# A nanobody against a Sushi domain-containing protein

The target was a Sushi domain-containing protein from Actinomycetota: MVNRQVKEPTAFTSPSGNVGCHLDASVARCDIRERSWAPPLRPASCEFAYGQGMTLRPGRPAEFVCSGDSALGVGAELGYGDSITAGTLRCESADTGITCRDTKTRHGFTLSRQAYHLF

The starting nanobody, numbered sequentially along the chain, was: QVQLQESGGGLVQAGGSLRLSCTYSGQYSAGPSGGWFRQAPGKERETVATIRALGYTTQYADAVKGRFTISRDNAKDTVYLEMNSLKPEDTAVYYCASGIVRGGRLEPRNWGQGTQVTVSS

Predicted starting complex, target first:
Amino acid sequence: MVNRQVKEPTAFTSPSGNVGCHLDASVARCDIRERSWAPPLRPASCEFAYGQGMTLRPGRPAEFVCSGDSALGVGAELGYGDSITAGTLRCESADTGITCRDTKTRHGFTLSRQAYHLF
Amino acid sequence: QVQLQESGGGLVQAGGSLRLSCTYSGQYSAGPSGGWFRQAPGKERETVATIRALGYTTQYADAVKGRFTISRDNAKDTVYLEMNSLKPEDTAVYYCASGIVRGGRLEPRNWGQGTQVTVSS
């Protein structure tokens, strides 16, 4: 089990490459390539892609992202059982998905092919 | 809709420096991909620099490489353009923009009002 602390923006992927993430002290953002679940309907206010990604900022609830950009396919693999932390934001890799959490507020998300959870 | 506010323009002597700021607000989560563009009198608006929302990839026009630096601060929802070694040919109205990335390029969808940069010889 490896727990990295980082101070610079860092990209990583799930072992299968199905989830790609970006982490720094201001944001945890993860996108997913293939999913079995239906995302929520895209809001009228969103002019871009919706349902492929999640974002978490310190002090705020996790949410689906409206984005014209992708976090997929960048960075080193974060192996199962490993974690990476930037400030209060921590992301963990498991065979059940990537989970990112704000350690102060406990807000976060879990993202996998089989399911998502915003908490 | 993303709303954009530029600041930092002005008059500067050749060889001088300026820092432009563009603050994003609105319905975008985690800040959109964005960039700086400029338009001199009688010319087409041209790309100066772009930066992807996730902070990994920047692009610069050949005319500004090595002199200008684009960056972003996601905590402040702000994109910066640091302009050094300014030349009279850099004189233009500078616009920030946000948009989507297709084929590795920013496609602008929203524009700021523009800020004048004037470089005297």

All structures and binding outcomes here are predictions from modelled complexes, not measurements.

## CDR3 and the target's F48

The first mutant carried G99D, at a CDR3 glycine that only grazed the target's F48. The replacement was predicted to impair binding severely. The nanobody could no longer be placed reliably on the target, perhaps because this position had no room for a side chain.

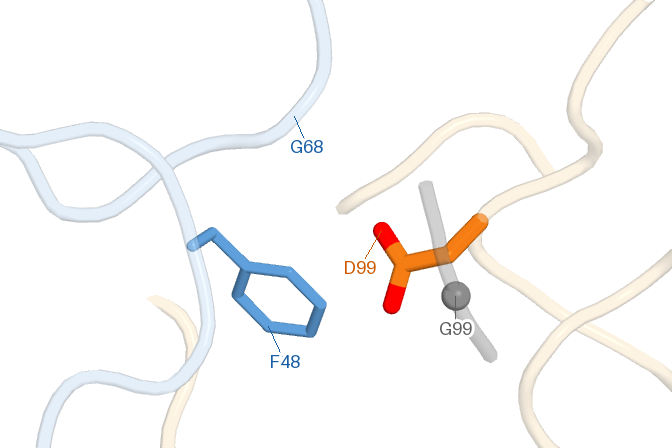
G99D near the target's F48 and G68, with the old side chain in gray, the new one in orange and target residues in blue. Dashes in these pictures mark polar contacts in a single prediction; the text counts only contacts that most of the models share.

Next door, I100R replaced an isoleucine lying against the target's F48 and G68. Our model estimated that it boosted binding, and this mutant became the template for further changes. The arginine kept both contacts, while framework N74 gained a hydrogen bond to the target's S26. Arginine can lie along an aromatic ring, but with its partners unchanged, the contacts did not clearly explain the gain.

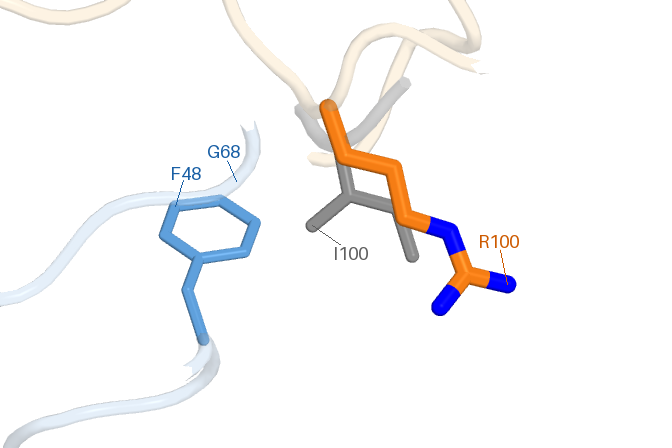
I100R beside the target's F48 and G68.

We then evaluated G99L, again at the glycine brushing the target's F48. This binder was predicted to bind far more weakly than the template, and no dependable complex emerged. Since leucine fared as badly as aspartate, the likely problem was bulk, or a backbone shape that needed glycine, rather than charge.

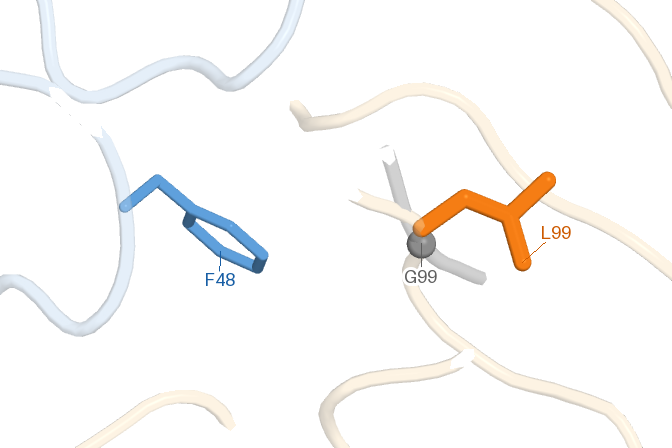
G99L near the target's F48.

## CDR1 and CDR2 together with CDR3

S33T/L54F/G99K/R100N changed all three loops. S33 had lightly touched the target's D69, and L54 had nestled among its H22, R29, D69, S70 and A71; G99 and R100 sat by its F48, with R100 also against G68. The predicted consequence for complex formation was a large loss, with no credible binding arrangement. Losing G99 could have been enough, so the other replacements could not be judged.

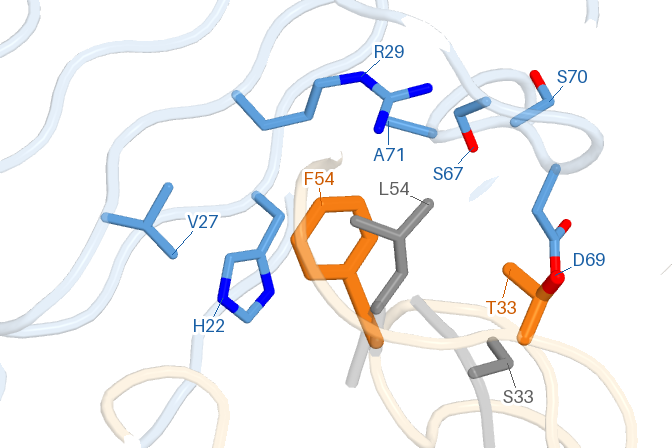
L54F and S33T with the target's H22, R29, D69, S70 and A71.

In Y28L/S29R/S33Y/G99L, the original residues had rested on the target's F48 (Y28) and E63 (S29), or skimmed its D69 (S33) and F48 (G99). The predicted affinity trailed the template's by a wide margin, and again the pose was unresolved. G99L had done the same alone, so this said little about CDR1.

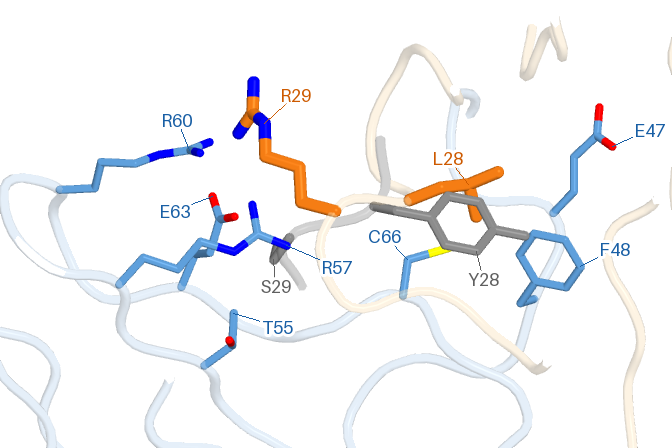
S29R and Y28L with the target's E47, F48, R57 and E63.

## CDR2 and the patch around H22

G55L put a side chain on a CDR2 glycine that made only marginal contact with the target's H22. It was predicted to improve binding, and the mutant became the template. The leucine lay across the target's P9, T10, A11 and H22, and its backbone hydrogen-bonded to H22; the neighbouring Y56 also settled against that histidine. The likely benefit was covering a fairly nonpolar patch that glycine had left open.

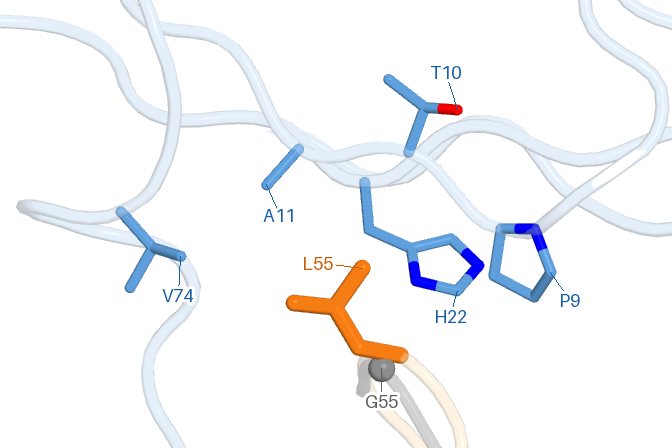
G55L with the target's P9, T10, A11 and H22.

## CDR1 and its neighbours at the interface

Y28I replaced a tyrosine that now made glancing contacts with the target's S45, E47, F48, E63, F64 and C66. Our model estimated that binding was essentially unchanged, and the template was kept. The isoleucine found no consistent partner, suggesting that the ring's scattered contacts had been worth little.

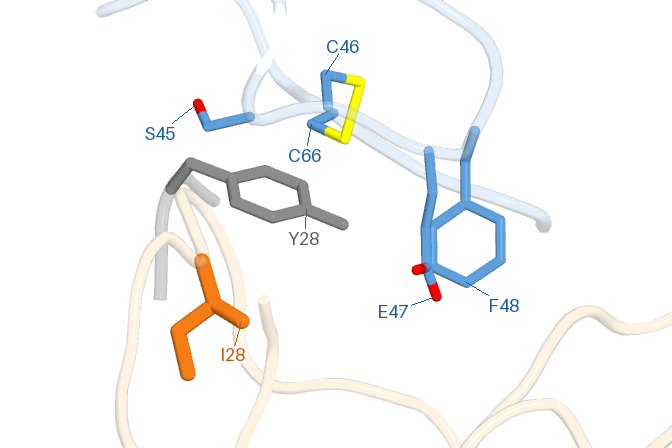
Y28I near the target's S45, E47, F48 and C66.

We evaluated that replacement again within Y28I/A30D/L55M/V101W. Besides the loosely engaged Y28, this changed A30, which lay against the target's T55; L55, on the P9–A11 and H22 patch; and V101, which leaned on the target's D69 and shared a backbone hydrogen bond with G68. This binder was predicted to bind more strongly, and all four replacements entered the template.

D30 kept the contact with the target's T55 and added a salt bridge to its R29. M55 and W101 preserved their predecessors' contacts, while I28 just reached the target's E63. Elsewhere, the binder's R52 gained a hydrogen bond to the target's S70 backbone, and N74 came to rest against S26. The new charge pair was a plausible source of the gain, but no mutant isolated it.

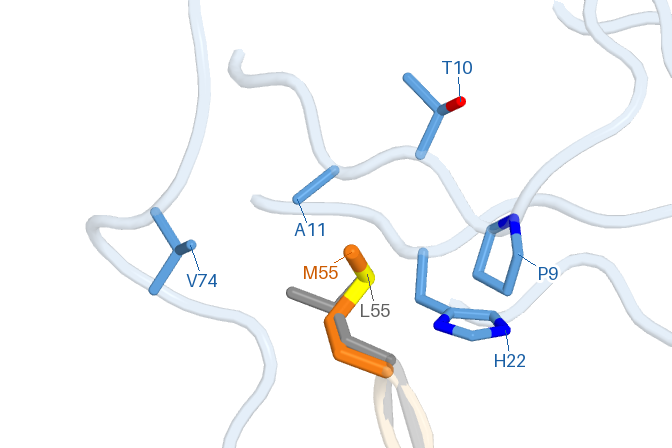
L55M with the target's P9, T10, A11 and H22.

I28H/S29Y/M55V/R109L altered I28, at the fringe of the target's E63; S29, now hydrogen-bonded to the target's C66 backbone; M55, on the H22 patch; and R109, against the target's F48. For complex formation, the prediction was a large loss.

H28 met the target's P43 and C66, with a backbone hydrogen bond to the latter, while Y29 only brushed R57 and V65, and L109 stayed on F48. V55 lost hold of the patch, and Y56 lost its packing with D24 and its bond to S26. New polar links, from D30 to the target's S67 and from R72 to its D24, did not compensate. Valine may have been too short for the patch, though the blame could not be assigned to one replacement.

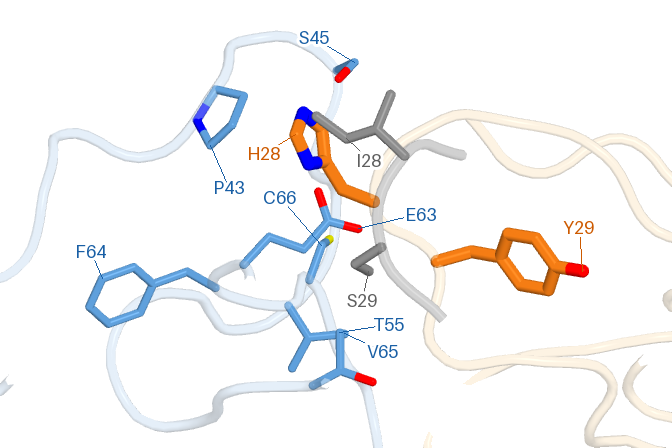
I28H and S29Y with the target's P43, E63, V65 and C66.

I28P changed only the isoleucine at the edge of the target's E63. Its predicted affinity fell far below the template's. The proline grazed the target's R57, and other contacts slipped: D30 left the target's T55, R52 lost its bond to S70, and M55 no longer lay against H22. Because tyrosine and isoleucine had been interchangeable here, proline's backbone constraint probably reshaped CDR1 and shifted the binder.

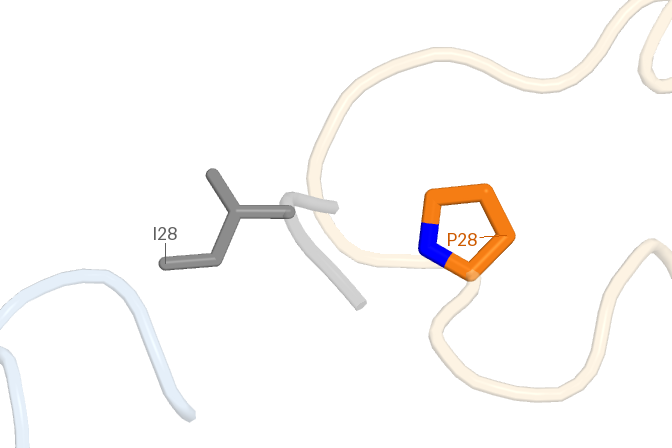
I28P, with the old binder laid onto the new pose and no target residue close enough to be drawn.

## The CDR3 periphery

E107L replaced a glutamate with no persistent target contact. It was expected to impair binding. The leucine found no partner either, yet the interface shifted: I28 and S29 made backbone hydrogen bonds to the target's R57 and T55, respectively, while D30 came away from T55, M55 from P9 and Y56 from H22. No direct contact explained this; E107 may have helped hold CDR3 in shape.

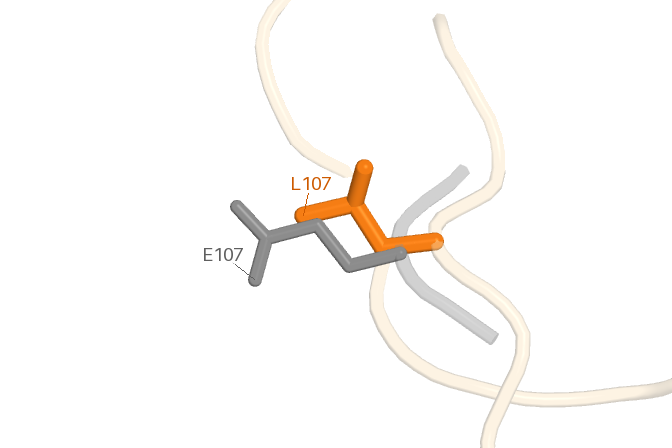
E107L, with no target residue close enough to be drawn.

## CDR2 and the target's D69–A71 loop

R52N replaced the arginine that formed a salt bridge with the target's D69 and a hydrogen bond to its S70 backbone. Our model estimated that it greatly diminished binding, and the complex could not be modelled convincingly. Asparagine is shorter and neutral, so it presumably could neither reach the loop as well nor complement its charge.

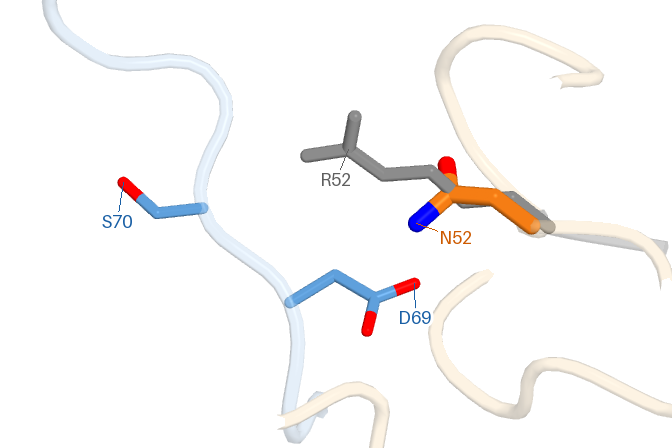
R52N with the target's D69 and S70.

We next evaluated L54T, at the leucine seated among the target's H22, R29, D69, S70 and A71. This binder was expected to bind far more weakly than the template. Threonine still touched H22 and A71 and made new hydrogen bonds to D69, but no longer filled the space by R29 and S70. Nonpolar bulk apparently mattered more here than added polar bonds.

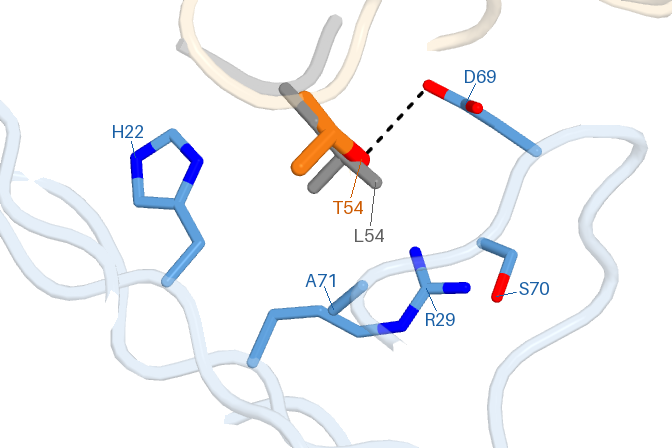
L54T among the target's H22, R29, D69, S70 and A71.

## CDR3 beside E47 and F48

R100Y exchanged the arginine lying on the target's F48 and G68 for an aromatic residue. The predicted effect on complex formation was about nil, and the template retained arginine. Tyrosine kept both contacts and hydrogen-bonded to the target's E47 backbone, while the binder's V2 also bonded to E47. Positive charge thus seemed unnecessary; a long side chain with a flat, polar end may be what gave both an edge over isoleucine.

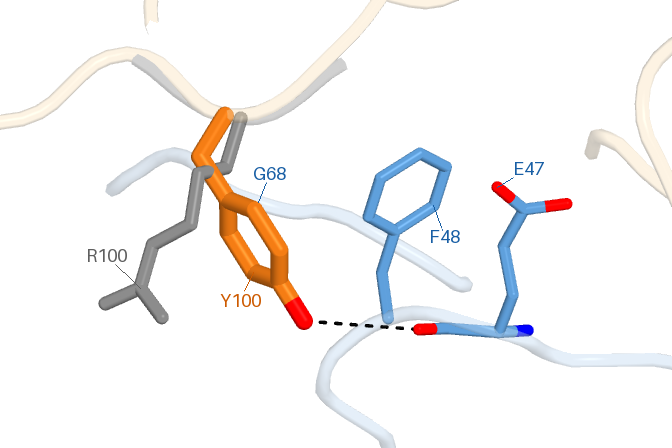
R100Y with the target's E47, F48 and G68.

## CDR2 at D24 and S26

Y56R replaced a tyrosine that rested against the target's P9, H22 and D24 and hydrogen-bonded to D24 and S26. The predicted affinity lagged far behind the template's. Arginine kept the P9 contact and the S26 bond and formed a salt bridge with D24, but no longer lay against H22 or D24. An exposed charge pair was probably a poor substitute for the ring's fit.

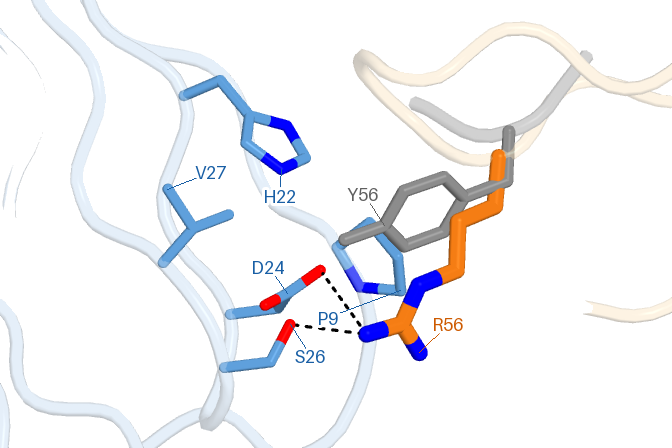
Y56R with the target's P9, H22, D24 and S26.

Y56F removed just the hydroxyl that bonded to the target's D24 and S26. It was predicted to weaken binding, though less drastically than arginine had. Phenylalanine retained only the P9 contact; M55 also slipped off the target's P9, and D30 off its T55, while CDR1 picked up other contacts. The hydroxyl seemed to hold the ring in place, so the site apparently needed both.

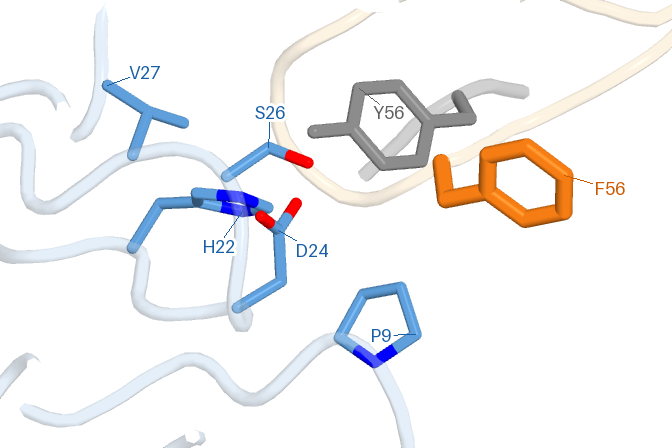
Y56F with the target's P9, H22, D24 and S26.

## What the target wants from a binder

The best design carried Y28I/A30D/G55M/I100R/V101W relative to the start, was predicted to bind far better, and had a confidently modelled interface: QVQLQESGGGLVQAGGSLRLSCTYSGQISDGPSGGWFRQAPGKERETVATIRALMYTTQYADAVKGRFTISRDNAKDTVYLEMNSLKPEDTAVYYCASGRWRGGRLEPRNWGQGTQVTVSS

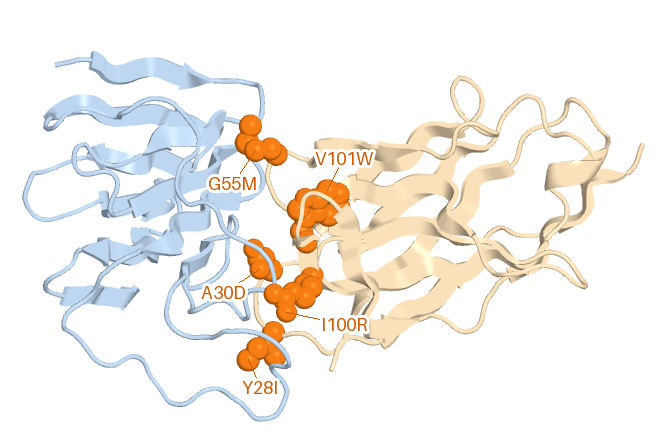
The final complex, with the target in pale blue, the binder in pale orange and side chains that differ from the start as orange spheres.

The predictions favor an interface anchored by CDR2: arginine at 52 for the target's D69 and S70, leucine at 54 between its H22 and the D69–A71 loop, a long nonpolar residue such as leucine or methionine at 55 for P9–A11 and H22, and tyrosine at 56 to combine ring packing with hydrogen bonds to D24 and S26.

In CDR3, they favor glycine at 99, arginine or tyrosine at 100 against the target's F48 and G68, and glutamate retained at 107. Valine and tryptophan at 101 both preserved the backbone bond to G68. Aspartate at 30 complemented the target's R29, although it was tested only in combination. The framework's N74 and D77 held the target's S26 and R57 but were never varied.

The predictions argue against a side chain at 99, proline at the otherwise tolerant position 28, and shortening the side chains at 52 or 54. They also discourage trading snug packing for extra polar bonds, which accompanied large predicted losses at both 54 and 56.